Reading a nanobody interface with a META domain-containing protein

A glutamate on one of the target's strands lies against the binder's CDR3 loop, where serine, threonine and tyrosine side chains gather around it. The target is a META domain-containing protein from an unclassified Sulfurovum, possibly just one domain of it, and the binder is a nanobody. All structures and binding outcomes here are computed predictions, with none measured by experiment.

Target: MLNKKSLIATLLVSLCTSSLSAQTKSVDLDDLHGNWHLRTMDGKDVRKARAILDFDAKNMKLNGFDGCNRMSSELKTNNETLKSTKLAATRMGCRQSIHSYVRKRLHRTVKEGFTVTEATQNGIEGILVKSSKHELFFKWMSS

Starting nanobody: QVQLQESGGGLVQAGGSLRLSCAASGNTDSPLRMGWYRQAPGKEREFVAAISRGGRTEYADSVKGRFTISRDNAKNTVYLQMNSLKPEDTAVYYCASGTGTYWGQGTQVTVSS

Computed backbone of the complex, before any changes:
Amino acid sequence: MLNKKSLIATLLVSLCTSSLSAQTKSVDLDDLHGNWHLRTMDGKDVRKARAILDFDAKNMKLNGFDGCNRMSSELKTNNETLKSTKLAATRMGCRQSIHSYVRKRLHRTVKEGFTVTEATQNGIEGILVKSSKHELFFKWMSS
Amino acid sequence: QVQLQESGGGLVQAGGSLRLSCAASGNTDSPLRMGWYRQAPGKEREFVAAISRGGRTEYADSVKGRFTISRDNAKNTVYLQMNSLKPEDTAVYYCASGTGTYWGQGTQVTVSS
């Protein structure tokens, strides 16, 4: 990982990083619309599971791929907390691996309720989906 | 990965206008938020304006009503229209991604009285 400009401006660095607005910021629901690739779960690289969340903000749906199966649900909101209800998934076989590890925890996360904030991991800008038990980082899927 | 390049700065008399542009290149991902910040000599960098991917805007109180931020997602470009400029607006203007991960090199805006 290179070319994140090293903060060579010595304690000008404190000015570049002094903004509390550099902290995570809540993401408006309309900006979530679309597809997001899961990259990390609780600090672990889980990209191989190829899990996806698909927010349909207009119709209040949260769909996706849970690592093993396509899933669908209704999206509810309470203040800044989002939650899946009526979660259903197809019944294709699920490998005992990173895929089943992700599926279990992704389902738990969206059913329990979660918040979404902007975040950056390893130079990649994305969203942090956080529940009481799990912290998931997603990257935007271009087209 | 992502490079941000500002343009459109220059010298203008008080009451005048300038339009800044910020073009993003490199990775084709569209950032959720983009923003403008400015830094005058001897001062801390301060927030100016931000715009979300969906077009919602936010402004610092000192520029509300005079500055307008906009974006063209197809061109990965963000604009700052600055009207009714004052000497106090003199600064280097920086474009940044919403998380502060990527910054441009800055463009000088100088407003003379």

Numbering runs sequentially along each chain, with no antibody scheme, and every mutation is in the binder. That glutamate is target E125. Around it, CDR3 meets the target's E118, T120 and G123, while CDR2 faces its acidic D28, D30 and D31, and CDR1 reaches its W36 and K139. Each mutant is built on the best design so far and compared with it.

What happens with L32->F + S97->A? In CDR1, L32 rests against target V27, D31, W36 and E118, and in CDR3, S97 hydrogen-bonds to target E125.

Result: Predicted binding is reduced, and the mutant has no reliable placement on the target. The phenyl ring may be too bulky, and alanine has no hydroxyl to offer the glutamate, but either change could be responsible.

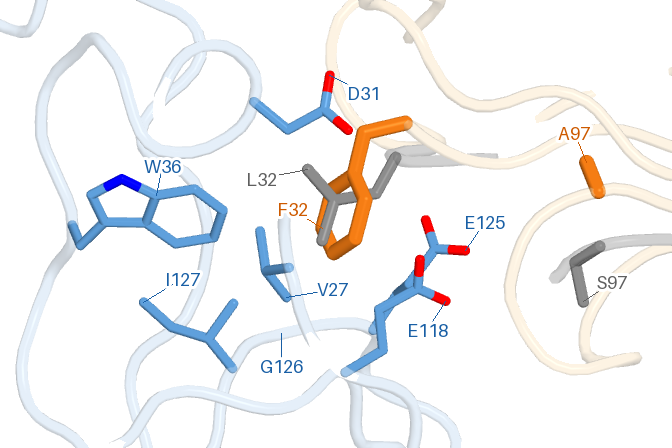
L32->F + S97->A near target W36, E118 and E125, with old side chains gray, new ones orange and target residues blue. Here and below, any dashes link polar atoms that lie close in one sampled model; the text follows the consensus of the predictions, so the two can differ.

How does the binder fare with L32->T + T101->Y? This makes the leucine beside target W36 smaller and replaces a CDR3 threonine that hydrogen-bonds to target T120 and touches E125.

Result: Predicted binding is essentially unchanged, so the starting design stays. T32 keeps only target E118, while Y101 gives up the hydrogen bond and lies against target T120 and G123. Binder Y102 also settles against G123, and the backbone of binder R33 bonds to E118. These gains may offset the losses.

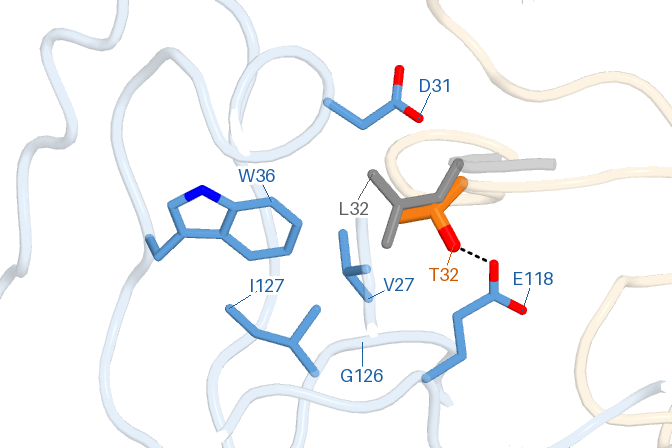
L32->T among target V27, D31, W36 and E118.

What about T28->I? This CDR1 threonine only grazes target S142.

Result: The modelled interaction is about as strong as before, and the mutation is set aside. The binder shifts, leaving I28 just brushing target E125. Neither side chain has much contact, which probably explains the indifference.

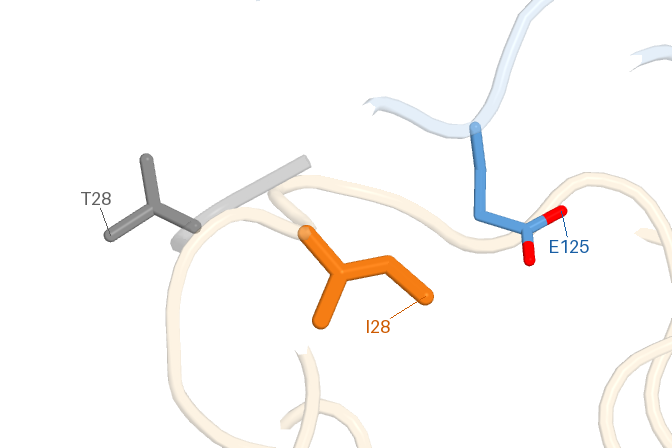
T28->I near target E125, with the old binder laid onto the new pose.

What does T99->G do? In CDR3, T99 lies against target E118 and A119 and hydrogen-bonds to T120 and E125.

Result: The mutation is expected to reduce affinity, and no dependable complex emerges. Glycine removes the side chain and loosens the backbone, so the loop plausibly loses both its fit to the strand and some of its shape.

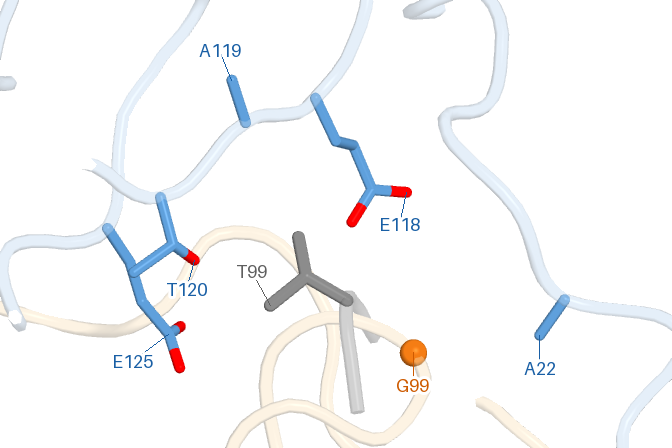
T99->G beside target E118, A119, T120 and E125.

And D29->F + T99->H? In CDR1, D29 forms a salt bridge with target K139, while T99 again starts between target T120 and E125.

Result: This pair is predicted to impair binding, leaving the binder's position uncertain. It removes a charge pair and puts a ring where a compact threonine sat, and the two effects cannot be separated.

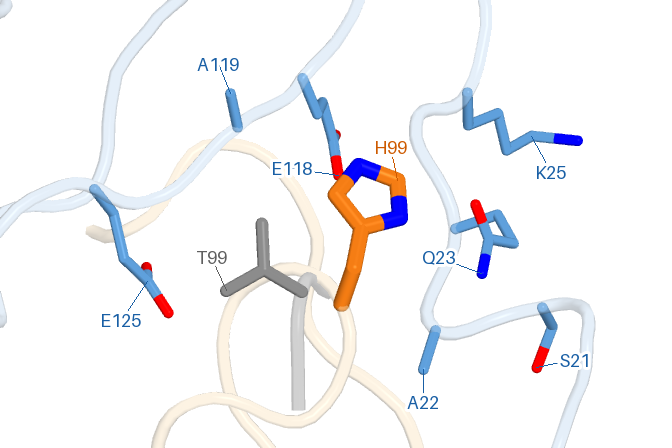
T99->H near target E118, A119 and E125, with the mutant laid onto the earlier design's pose.

What follows from T101->L + Y102->A? T101 hydrogen-bonds to target T120, and its CDR3 neighbour Y102 bonds to the backbone of target G123 while leaning on E125.

Result: The modelled interaction gets weaker, with no convincing docked arrangement. Since position 101 has already accepted tyrosine, suspicion falls on losing the ring and hydroxyl of Y102, although that mutation is never tested alone.

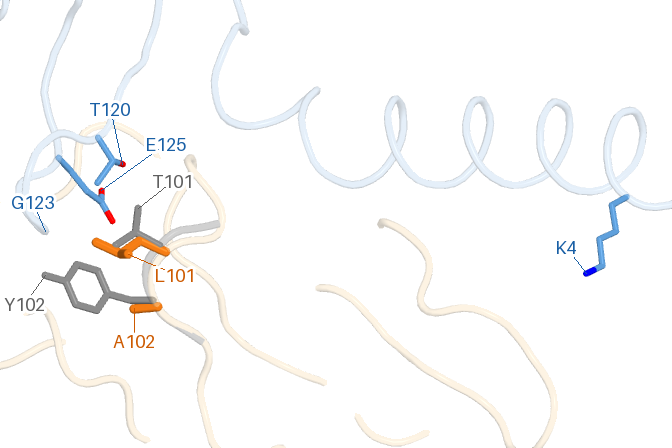
T101->L + Y102->A beside target T120, G123 and E125.

Does P31->R make a difference? This CDR1 proline makes only glancing contact with target E125.

Result: Predicted affinity stays about level, and the proline is retained. R31 also merely skims E125, forming no salt bridge. Binder S30 gains contact with E125 and a bond to its backbone, and binder R53 bonds to the backbone of target H33, without a net benefit. Opposite charges evidently need suitable geometry as well as proximity.

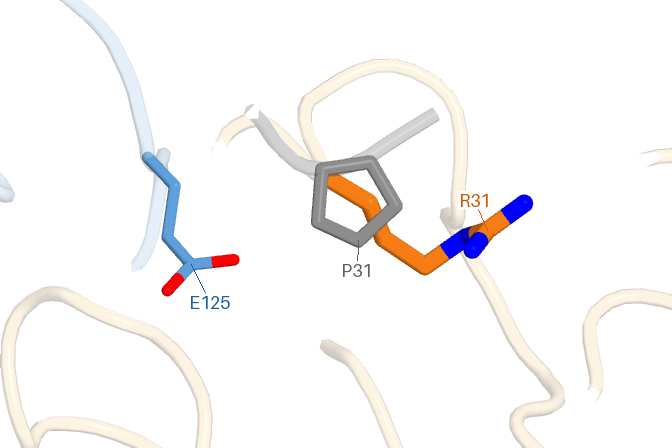
P31->R next to target E125.

Where does L32->F + T99->S lead? L32 sits against target W36 and its neighbours, and T99 bonds to target T120 and E125. Serine keeps threonine's hydroxyl but lacks its methyl group.

Result: The combination is predicted to diminish binding, and the complex is poorly defined. Both mutants carrying F32 have now lost ground, which suggests crowding there, but the missing methyl at position 99 could also matter.

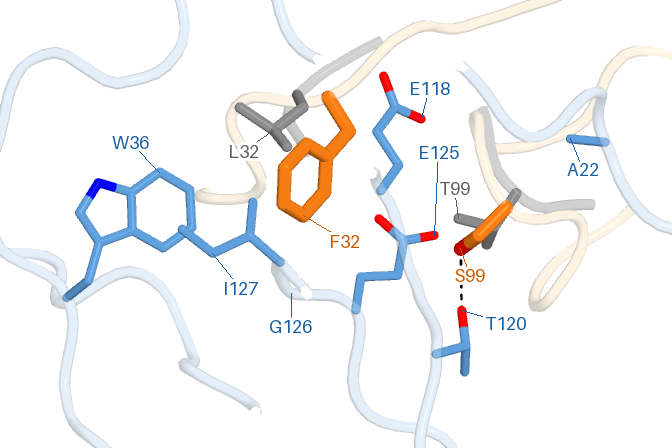
L32->F + T99->S near target W36, E118, T120 and E125.

What of T99->D + T101->Y? Both threonines hydrogen-bond to target T120 and contact E125, and T99 also lies against target E118.

Result: There is no clear change in predicted binding, and neither mutation is kept. D99 sits close to the like charge of target E118, and binder R56 loses its salt bridge with target D30. Y101 covers target T120 and G123, and binder Y102 gains contact with G123, perhaps compensating. Position 99 can therefore take another compact polar residue, at least alongside Y101.

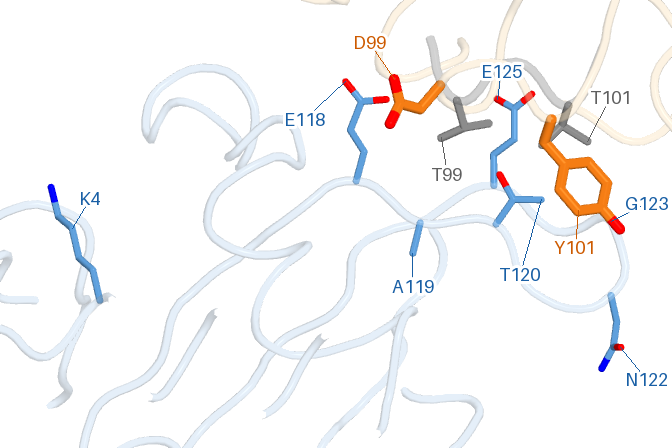
T99->D + T101->Y along target E118, T120, G123 and E125.

What comes of T28->I + G54->R? T28 hardly reaches target S142, and G54 in CDR2 hydrogen-bonds through its backbone to target D31.

Result: Predicted binding is improved, and this becomes the best design so far. R54 keeps the backbone bond, forms a salt bridge with target D30, bonds to that residue's backbone and lies along D30, D31 and H33. As the binder shifts, its L32 reaches target G126 and its R53 bonds to the backbone of H33. I28 has no lasting contact and made little difference alone, so the likely contributor is the arginine, whose long, positive side chain suits this acidic helix.

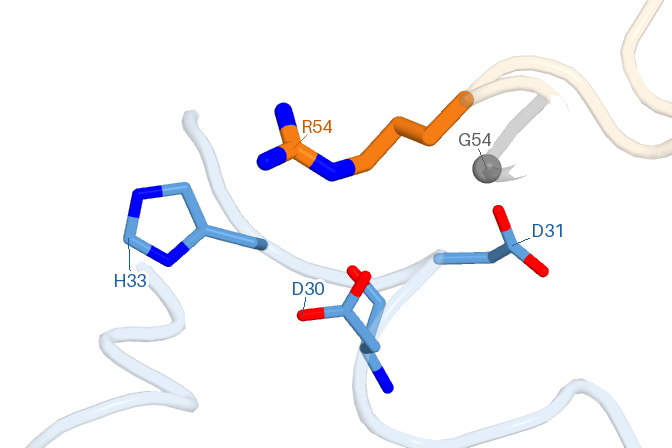
G54->R against target D30, D31 and H33.

How about D29->G + G98->H? D29 lies against target K139 and pairs with its charge, while G98 in CDR3 scarcely meets target E118.

Result: The pair is expected to enhance affinity, and both mutations are carried forward. H98 rests on target E118 and hydrogen-bonds to it, while G29 only brushes target I124 and E125. The pose shifts again: binder I28 and P31 settle on E125, and I28 makes a backbone-to-backbone hydrogen bond with it. The K139 salt bridge goes, as do binder E58's bridge to target K25 and L32's contact with G126. Histidine may fill a gap while glycine lets CDR1 rearrange, but neither can be credited alone.

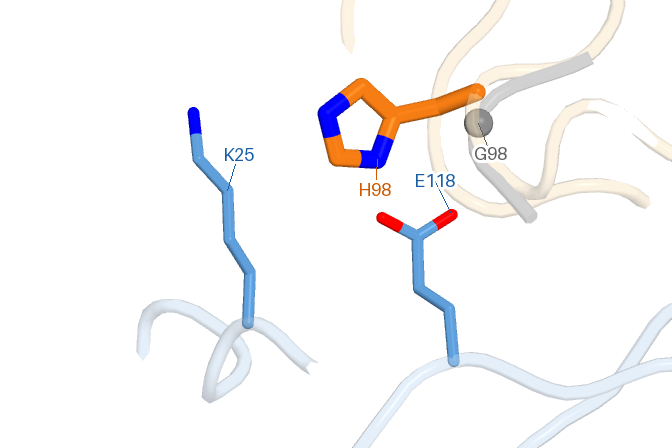
G98->H near target E118 and K25.

What is the effect of T99->Y? Here T99 nestles against target E118, A119 and E125, still bonded to T120 and E125.

Result: The modelled interaction gets much weaker, and no credible pose is found. Tyrosine has a hydroxyl too, but carries it at the far end of a large ring. Together with the histidine and aspartate mutants, this suggests a space that suits only compact side chains.

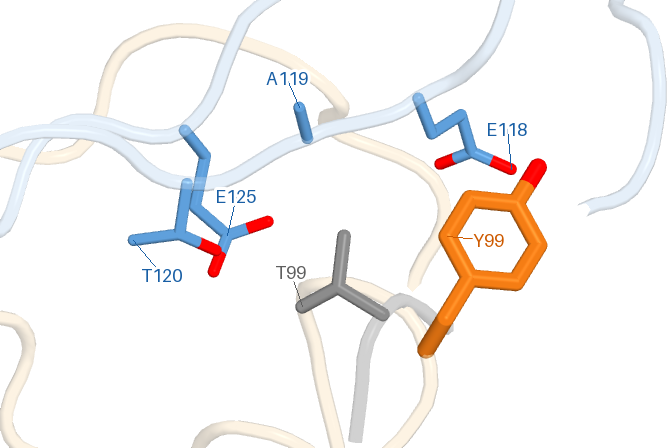
T99->Y near target E118, A119, T120 and E125, with the mutant laid onto the earlier design's pose.

What happens when CDR1 takes G29->L + S30->T? G29 lightly touches target I124 and E125, and S30 rests on target W140.

Result: Predicted binding is sharply reduced, and the binder cannot be placed with confidence. Leucine adds bulk and threonine adds a branch close to the backbone, either of which might disturb the loop's fit.

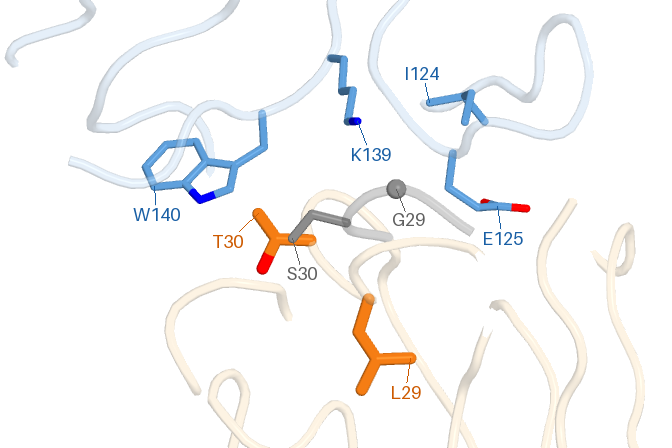
G29->L + S30->T near target I124, E125, K139 and W140, with the mutant laid onto the earlier design's pose.

And with G29->P + L32->I? G29 is at the fringe of target I124 and E125, while L32 now contacts target V27, W36, E118 and I127.

Result: These mutations are predicted to impair binding severely, again without a trustworthy complex. Proline restricts the backbone and isoleucine moves leucine's branch inward. Because the similarly branched threonine was tolerated at 32 in an earlier setting, proline is the likelier cause, though this remains an inference.

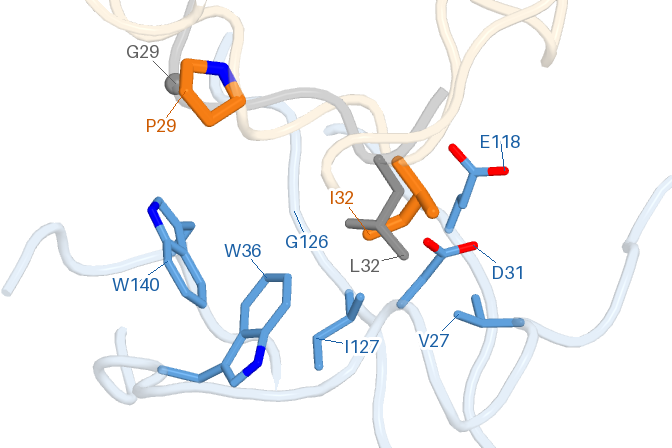
G29->P + L32->I near target V27, W36, E118 and W140.

What does N27->H bring? This CDR1 asparagine makes only faint contact with target G123, I124 and K139.

Result: The mutation is predicted to boost binding greatly, and it is kept. H27 itself still only grazes target G123 and I124. Binder L32 regains target D31 but loses I127, and binder R53 loses hydrogen bonds to the backbones of target D31 and H33. These contacts do not explain so large a gain.

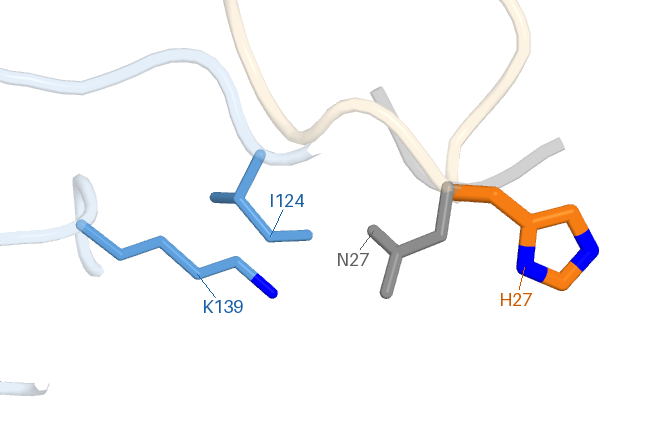
N27->H near target I124 and K139.

That mutant is the best design overall. It carries N27->H + T28->I + D29->G + G54->R + G98->H, has a confidently modelled interface and is predicted to bind far better than the starting nanobody.

Final nanobody: QVQLQESGGGLVQAGGSLRLSCAASGHIGSPLRMGWYRQAPGKEREFVAAISRRGRTEYADSVKGRFTISRDNAKNTVYLQMNSLKPEDTAVYYCASHTGTYWGQGTQVTVSS

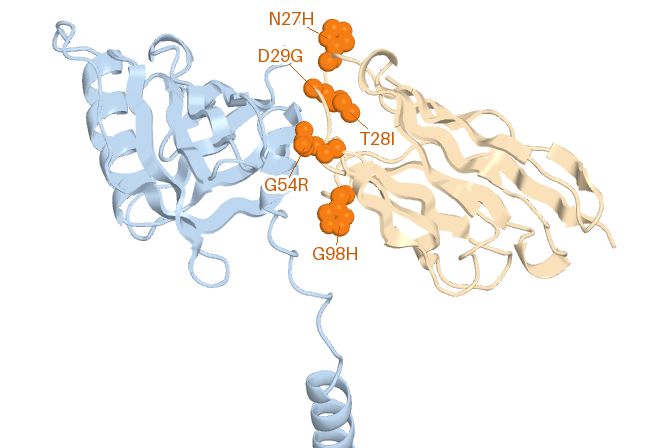
The whole final complex, with the target pale blue, the binder pale orange and side chains that differ from the start as orange spheres.

So what does this target want from a binder? The predictions favor positive side chains that reach its acidic residues: binder R54 and R56 at target D28, D30 and D31, and binder R33 at target E118, with H98 alongside. Along the target's E118 to E125 stretch, they favor hydroxyl-bearing residues in CDR3, namely S97, a compact T99 and the aromatic Y102, while position 101 accepts threonine or tyrosine. Binder S30 and R53 cover target W140. In CDR1, the favored arrangement has leucine at 32 against target W36, I28 and P31 against E125, glycine at 29 and, for reasons the contacts leave open, histidine at 27.

The clearest things to avoid are deleting the side chain at 99 or replacing it with a large ring. Phenylalanine at 32, bulk or proline at 29 and alanine at 97 or 102 also call for caution, though each is tested only alongside another mutation.